# A nanobody against a Mesotoga S23 ribosomal protein

The target was an S23 ribosomal protein from Mesotoga, or possibly one domain of it. Its binding site lay on helices and mixed hydrophobic with charged side chains.

Target sequence: MEFKNLIIWQKAVELAESVYSLIHKFPSFETFGLGNQLRKASVSIPSNIAEGSARGHAKEYIQFLYQSRGSLAEVITQVELAMKFGYAEASETLKIDALCVELSKMINLTITSLKSKLVRS

The binder was a 118-residue nanobody, which met the site with its three CDR loops and some framework.

Starting design: QVQLVETGGGLVQPGGSLKLSCAASGSIFSAYSMGWYRQAPGKQRELVATMSSLGSANSEDSVKGRFTISRDNAKNTVYLQMNSLKPEDTAVYYCNAERLLSRGLNYWGQGTQVTVSS

Predicted complex (target, then binder):
């Protein structure tokens, strides 16, 4: 599928991978709490990019990208909570931070690009 | 506190080249994603290129193949090599350093003017 060639999808998968590694360090009582929430949010980002891209219509793709952006905000919030609760040190979240910054910029640029194409057509 | 200082702007003819530098003060560089933005008169500031703290580089479609971002961690400096410059590249170019976690720090330089005209 062509979406696997998208850098935005590849980075979203990498983010999910990094989040799963971080969650491995959480206390066991968070498996169905913060850990579960963070897993769901991290998986939703690449899933929505793939689904939106695969549908082949700019308007639908934009809506799926908004969903990915919402899940990215959840990841940011939940990793921040993990740090505040003492489950992760700030040094352990540097890769996640970098990927979140990249994805935030890529998602917004892709939305803007798709919107400009709709206005032309 | 972090300060970003852009240098290397100026007047250049179409087809010419410039290399912008952004020097960061303090110990922020290795933890921050760095970016170059530009703002032409009457337009919104737009992203031009990014360099993640992990070394991943990306250039926007309008400048892809012409502009290249690089970083030198030893000098706490990020660069933007601009080739094949066009009049539409005329703008103030800003350096940005960003993190989203911890306190969500976001720093901007004061900008450097690039003017492309015959």
């Amino acid at each position: 599928m062509e979406f696997k060639n998208l850098i935005i999808w590849q980075k979203a998968v990498e983010l999910a991978e990094s989040v799963y590694s971080l969650i491995h360090k959480f206390p066991s009582f968070e498996t169905f709490g913060l850990g579960n929430q963070l897993r769901k949010a991290s998986v939703s980002i690449p899933s929505n990019i793939a689904e939106g891209s695969a549908r082949g219509h700019a308007k639908e793709y934009i809506q799926f990208l908004y969903q990915s952006r919402g899940s990215l905000a959840e990841v940011i919030t939940q990793v921040e909570l993990a740090m505040k609760f003492g489950y992760a040190e700030a040094s352990e979240t540097l890769k996640i931070d970098a990927l979140c910054v990249e994805l935030s910029k890529m998602i917004n640029l892709t939305i803007t690009s798709l919107k400009s194409k709709l206005v032309r057509s | 506190q972090v300060q970003l200082v852009e240098t290397g702007g100026g007047l250049v003819q179409p087809g010419g080249s410039l290399k912008l530098s952004c020097a960061a003060s303090g110990s922020i560089f290795s933890a921050y994603s760095m970016g170059w933005y530009r703002q032409a008169p009457g337009k919104q500031r737009e992203l031009v290129a990014t360099m993640s703290s992990l070394g991943s580089a990306n250039s926007e479609d309008s400048v892809k193949g012409r502009f290249t971002i690089s970083r030198d961690n030893a000098k706490n400096t990020v660069y933007l090599q601009m080739n094949s410059l066009k009049p539409e590249d005329t703008a103030v170019y800003y350096c940005n350093a960003e993190r989203l976690l911890s306190r969500g720090l976001n720093y901007w330089g004061q900008g450097t003017q690039v003017t492309v005209s015959s």

Residues are numbered sequentially along each chain, not by an antibody scheme. All structures and outcomes here were predicted by a model, and none was checked by experiment.

## CDR2 and the tip of CDR3

The first variant combined two binder swaps, leucine 54 to isoleucine and leucine 101 to methionine, and its predicted engagement with the target remained steady. Ile54 kept the contacts with target Lys95 and Ala98. Met101 still lay against target Ile76, Val79 and Asp97, but exchanged Met83 for Ile96. Both swaps preserved hydrophobic character, and neither was kept.

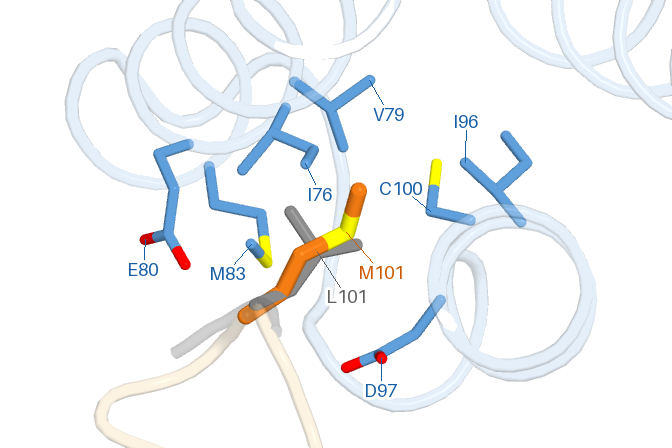
Leucine 101 to methionine near target Ile76, Val79, Met83 and Ile96, with the old side chain gray, the new one orange and target residues blue. These views use one predicted model apiece and draw its polar contacts as dashes; the text counts only contacts that most of the models share.

With leucine 100 changed to phenylalanine, binding was predicted to be better. The ring kept leucine's contacts with target Ile76, Cys100 and Val101 and also reached Ser104, while the backbone hydrogen bond to target Asp97 survived. The larger side chain probably covered this mostly nonpolar patch more fully. This became the best design so far.

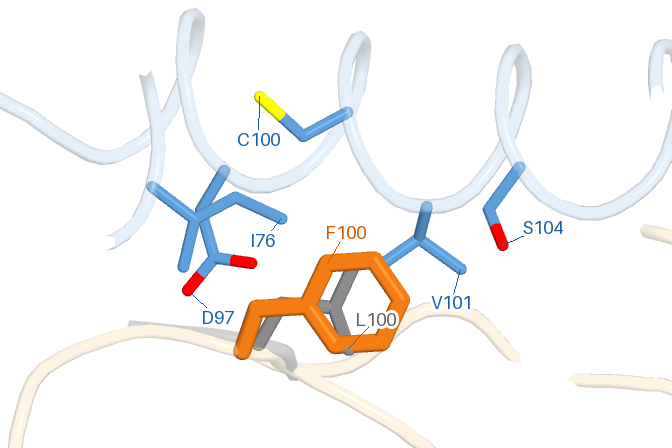
Leucine 100 to phenylalanine beside target Ile76, Cys100, Val101 and Ser104.

Following phenylalanine 100 to histidine, the modelled complex was far less stable. No reliable binding arrangement emerged. Histidine is also a ring, but its polar nitrogens probably suited the patch poorly.

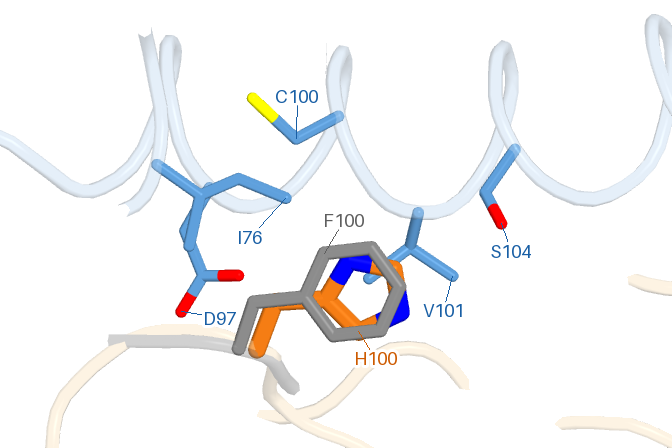
Phenylalanine 100 to histidine beside target Ile76, Cys100 and Val101.

Threonine 50 to isoleucine brought a predicted gain in affinity. Threonine had only grazed target Lys105, whereas isoleucine rested against both Lys105 and Glu102, whose carbon stems can offer nonpolar surface. Nearby, binder Asn58 gained a hydrogen bond to target Glu102 and contact with Met106, and binder Asn96 hydrogen-bonded to target Lys105. The swap was kept.

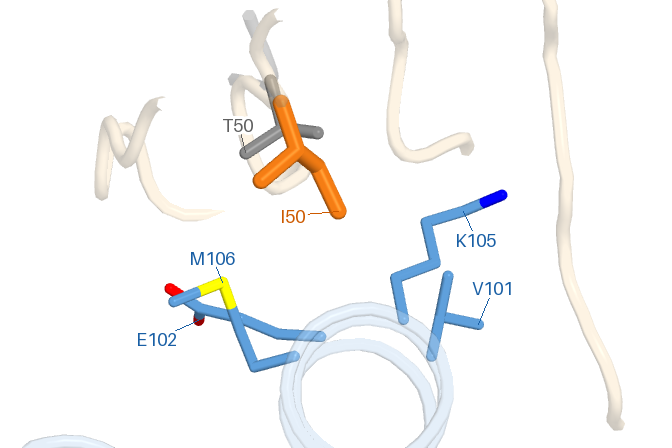
Threonine 50 to isoleucine near target Glu102 and Lys105.

With phenylalanine 100 returned to leucine, the nanobody was expected to be a roughly equivalent binder. Leucine held target Cys100 and Val101 but lost Ile76 and Ser104. The ring's earlier advantage may therefore have depended on its surroundings, which now included binder Ile50. Phe100 stayed.

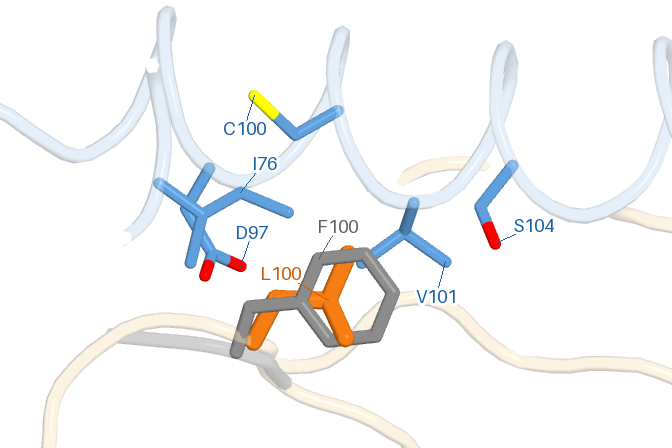
Phenylalanine 100 to leucine beside target Ile76, Cys100, Val101 and Ser104.

## CDR3 and CDR1 around target Val101

Glutamate 98 to tyrosine, computed against the best design so far, was strongly negative for binding. Glutamate had touched target Val101 and formed a salt bridge with Lys105, while the variant could not be placed with confidence. Lost charge and added bulk may both have mattered.

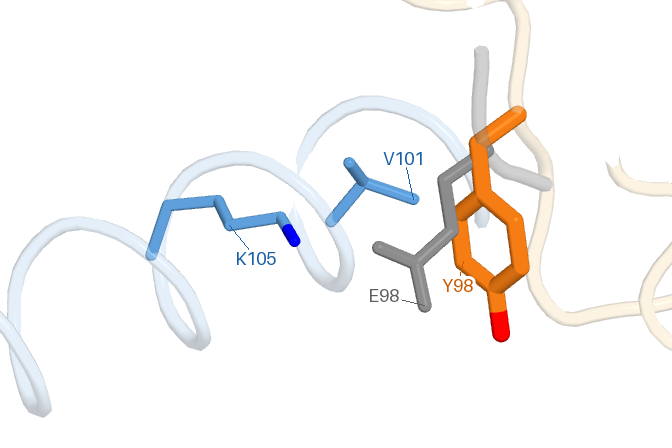
Glutamate 98 to tyrosine near target Val101 and Lys105.

For leucine 101 to proline, predicted engagement faded sharply. Leucine had contacted target Ile76, Val79 and Met83 and made a backbone hydrogen bond to Asp97. Proline is shorter, lacks a backbone NH and restricts loop shape, any of which could explain why no dependable complex was found.

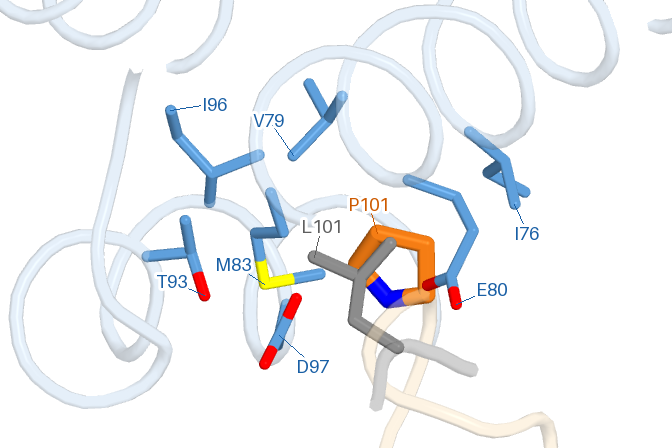
Leucine 101 to proline near target Ile76, Val79, Met83 and Asp97.

When serine 33 became aspartate, binding was predicted to be much poorer. The small serine had sat against target Val101, and the variant's position was uncertain. A carboxylate was probably costly to bury there, especially with target Asp97 nearby.

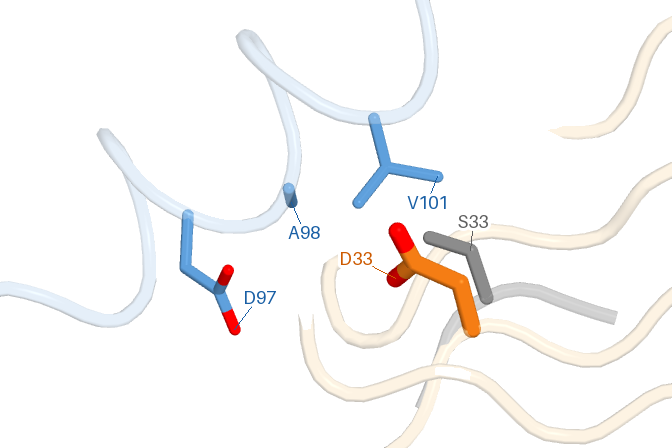
Serine 33 to aspartate near target Asp97, Ala98 and Val101.

Following glutamate 98 to methionine, the computed complex was less stable. Methionine still touched target Val101 and Lys105 but could not form the salt bridge, and binder Arg99 also lost its bridge to target Asp97. Packing alone apparently did not replace the charge, so Glu98 stayed.

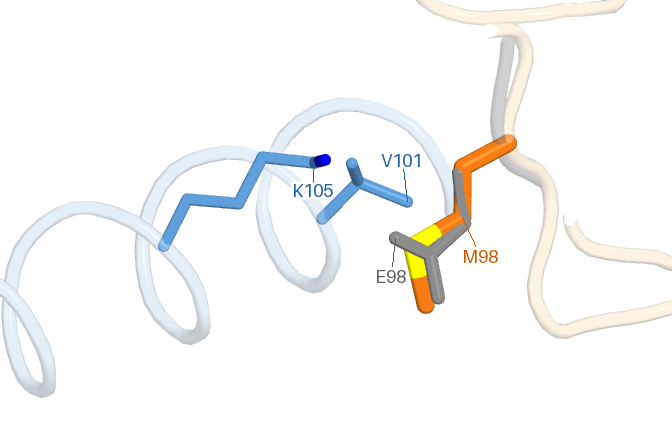
Glutamate 98 to methionine near target Val101 and Lys105.

## The loops from target Glu80 to Ala98

Leucine 54 to isoleucine, this time alone, gave a predicted gain in affinity and was kept. Both side chains lay against target Lys95 and Ala98, and binder Arg99 lost its salt bridge to target Asp97, so the contacts did not explain the gain. The earlier tie had involved a second swap and a different background.

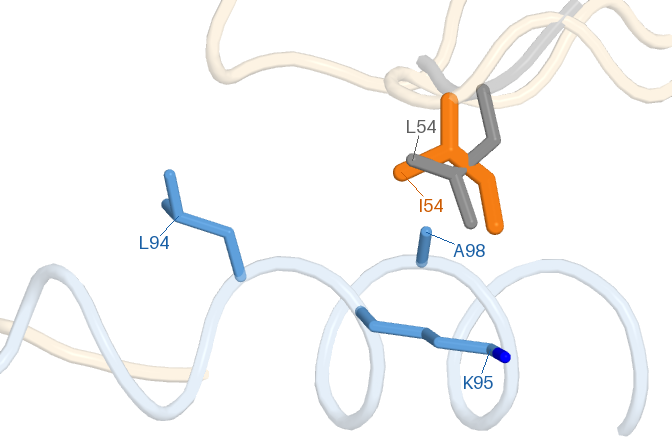
Leucine 54 to isoleucine near target Leu94, Lys95 and Ala98.

With serine 53 to alanine and serine 102 to tyrosine installed together, the nanobody was predicted to be a superior binder. Ala53, like serine, only brushed target Leu94 and Ala98. Tyr102 retained the backbone hydrogen bond to target Glu80 and added contact with Ala90. That extra surface may have helped, but neither swap was tested alone. Both were carried forward.

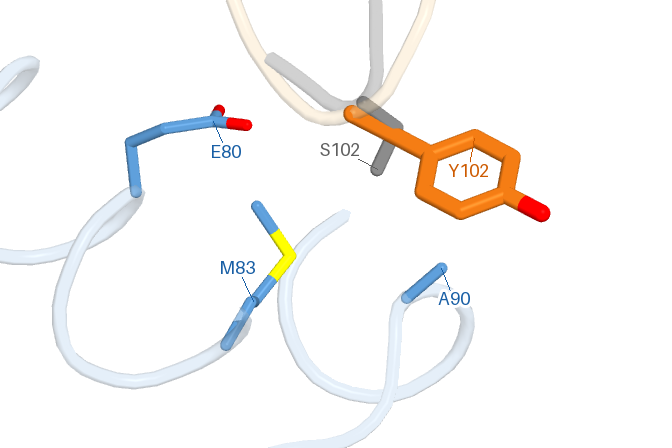
Serine 102 to tyrosine near target Glu80, Met83 and Ala90.

Leucine 101 to arginine was computed to be strongly negative for binding. No credible complex formed. Although leucine had touched the acidic target residues Glu80 and Asp97, it had also lain among Ile76, Val79 and Met83, probably too hydrophobic a setting for a long, charged side chain.

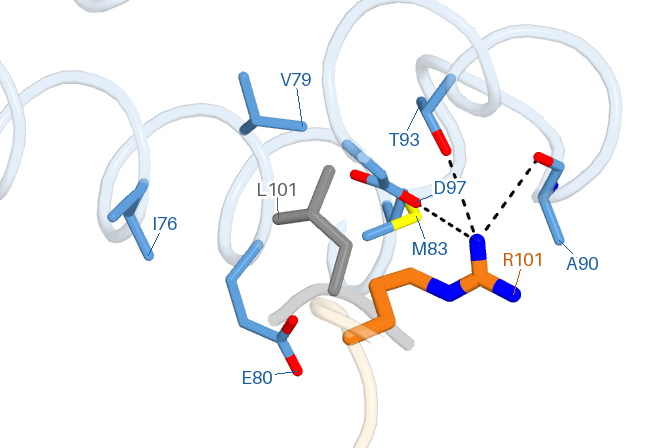
Leucine 101 to arginine near target Ile76, Val79, Glu80, Met83 and Asp97.

The alanine 31 to isoleucine variant's predicted engagement stayed about level. Isoleucine turned a faint touch on target Leu94 into a fuller contact, and binder Arg99 regained its salt bridge to target Asp97. These additions brought no clear benefit, and Ala31 remained.

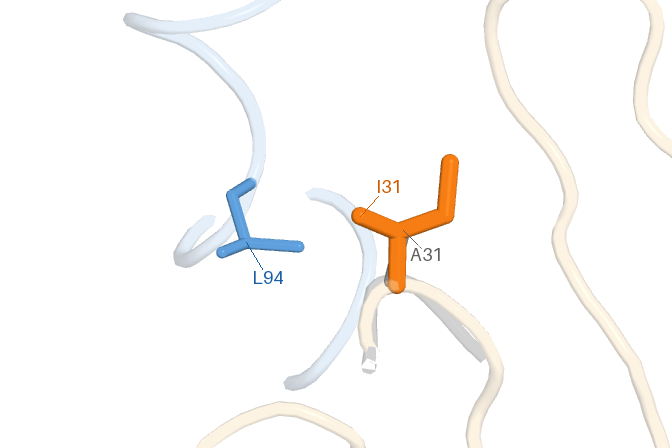
Alanine 31 to isoleucine beside target Leu94.

## Around target Asp97 and Ala98

When serine 33 to arginine was paired with phenylalanine 100 to methionine, expected binding was far poorer. Both original residues had touched target Val101, and the variant had no trustworthy placement. Arginine may have crowded the space that serine occupied, but the two effects could not be separated.

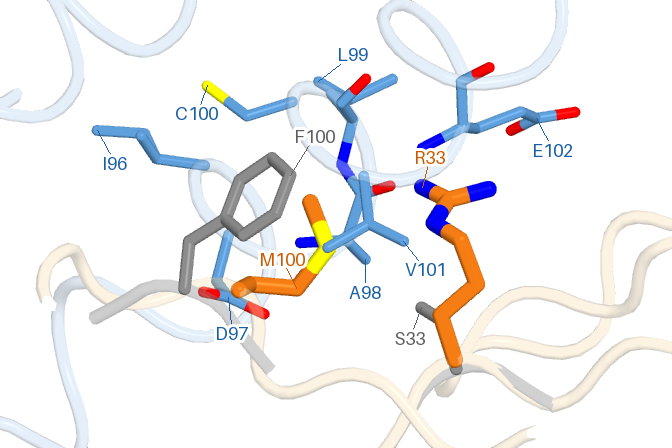
Serine 33 to arginine and phenylalanine 100 to methionine, laid onto the earlier design's pose near target Asp97, Ala98, Cys100 and Val101.

Following leucine 101 to aspartate, the modelled complex was much less stable. Again no reliable arrangement appeared. Aspartate offered little nonpolar surface to target Ile76, Val79 and Met83, and would likely be repelled by Glu80 and Asp97. Both signs of charge had now fared badly here.

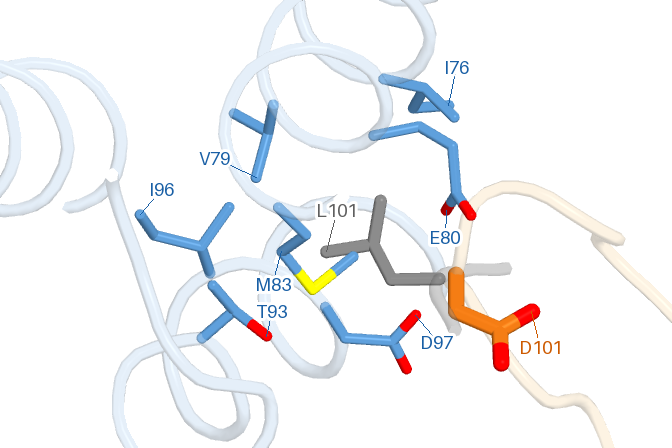
Leucine 101 to aspartate, laid onto the earlier design's pose near target Ile76, Val79, Glu80, Met83 and Asp97.

Serine 52 to lysine caused a large predicted loss in affinity. Serine had lightly touched target Ala98 and Glu102. Lysine might in principle have paired with that glutamate, but the variant could not be confidently positioned, perhaps for lack of room.

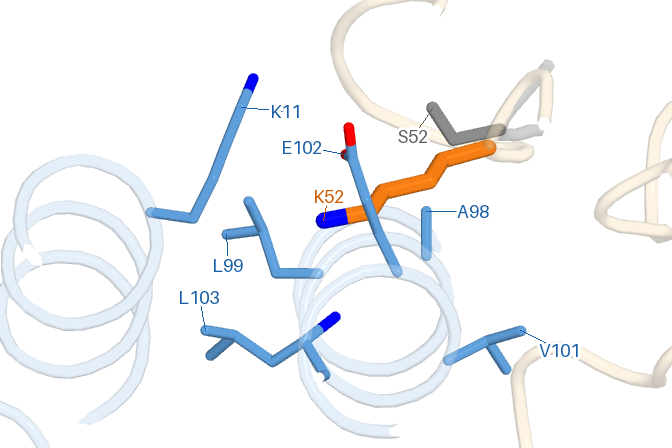
Serine 52 to lysine, laid onto the earlier design's pose near target Lys11, Ala98 and Glu102.

With alanine 53 to asparagine and glutamate 98 to glutamine installed, the nanobody was expected to be a far inferior binder. Asn53 hydrogen-bonded to the backbone of target Leu94 and rested on Ala98. Gln98 kept contact with target Val101 but lost the Lys105 salt bridge, and binder Asn58 lost its hydrogen bond to target Glu102. The missing charge fitted the other results at position 98, though Asn53 may have contributed.

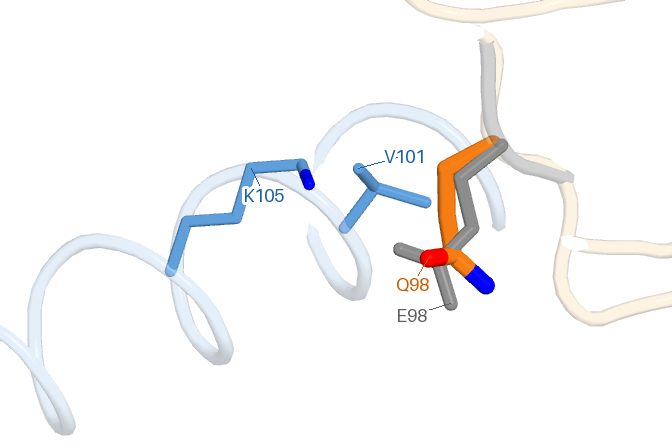
Glutamate 98 to glutamine near target Val101 and Lys105.

Alanine 53 to proline, computed against the best design so far, was negative for binding. Proline pressed more closely on target Ala98, and binder Arg99 recovered its salt bridge to target Asp97. The contacts did not explain the loss, though proline may have strained CDR2. Ala53 stayed.

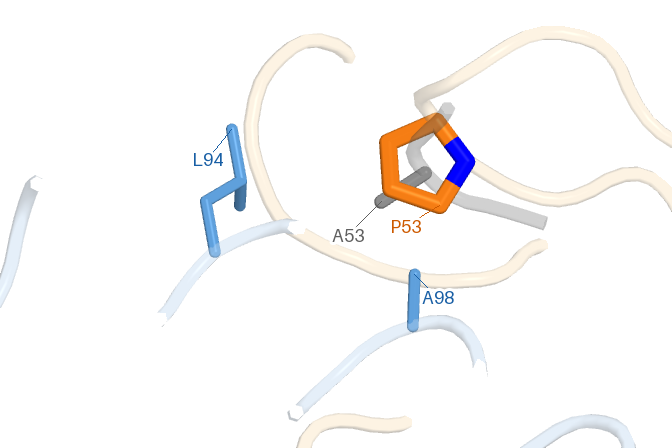
Alanine 53 to proline near target Leu94 and Ala98.

## The whole interface

The best design overall carried threonine 50 to isoleucine, serine 53 to alanine, leucine 54 to isoleucine, leucine 100 to phenylalanine and serine 102 to tyrosine. It was predicted to bind far better than the start, with a confidently modelled interface.

Final design: QVQLVETGGGLVQPGGSLKLSCAASGSIFSAYSMGWYRQAPGKQRELVAIMSAIGSANSEDSVKGRFTISRDNAKNTVYLQMNSLKPEDTAVYYCNAERFLYRGLNYWGQGTQVTVSS

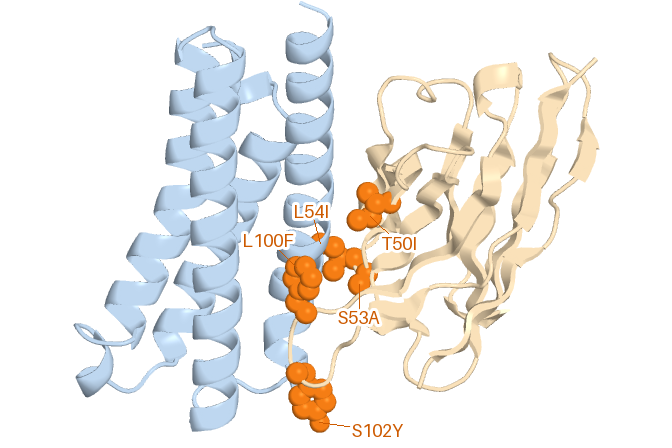
The final complex, with the target pale blue, the binder pale orange and side chains that differ from the start as orange spheres.

The predictions favored hydrophobic side chains at the CDR3 tip: phenylalanine, or in one background leucine, at binder position 100 against target Cys100 and Val101, and leucine at 101 against target Ile76, Val79 and Met83. Backbone hydrogen bonds tied this loop to target Asp97 and Glu80. They also favored binder Glu98 opposite target Lys105, isoleucine at binder positions 50 and 54, and Ala53 with Tyr102 as a pair. Small serines remained at binder positions 33 and 52, while the salt bridge from binder Arg99 appeared dispensable.

The predictions argued against histidine at binder position 100, charge or proline at 101, proline at 53, charged replacements at 33 or 52, and loss of the acid at 98.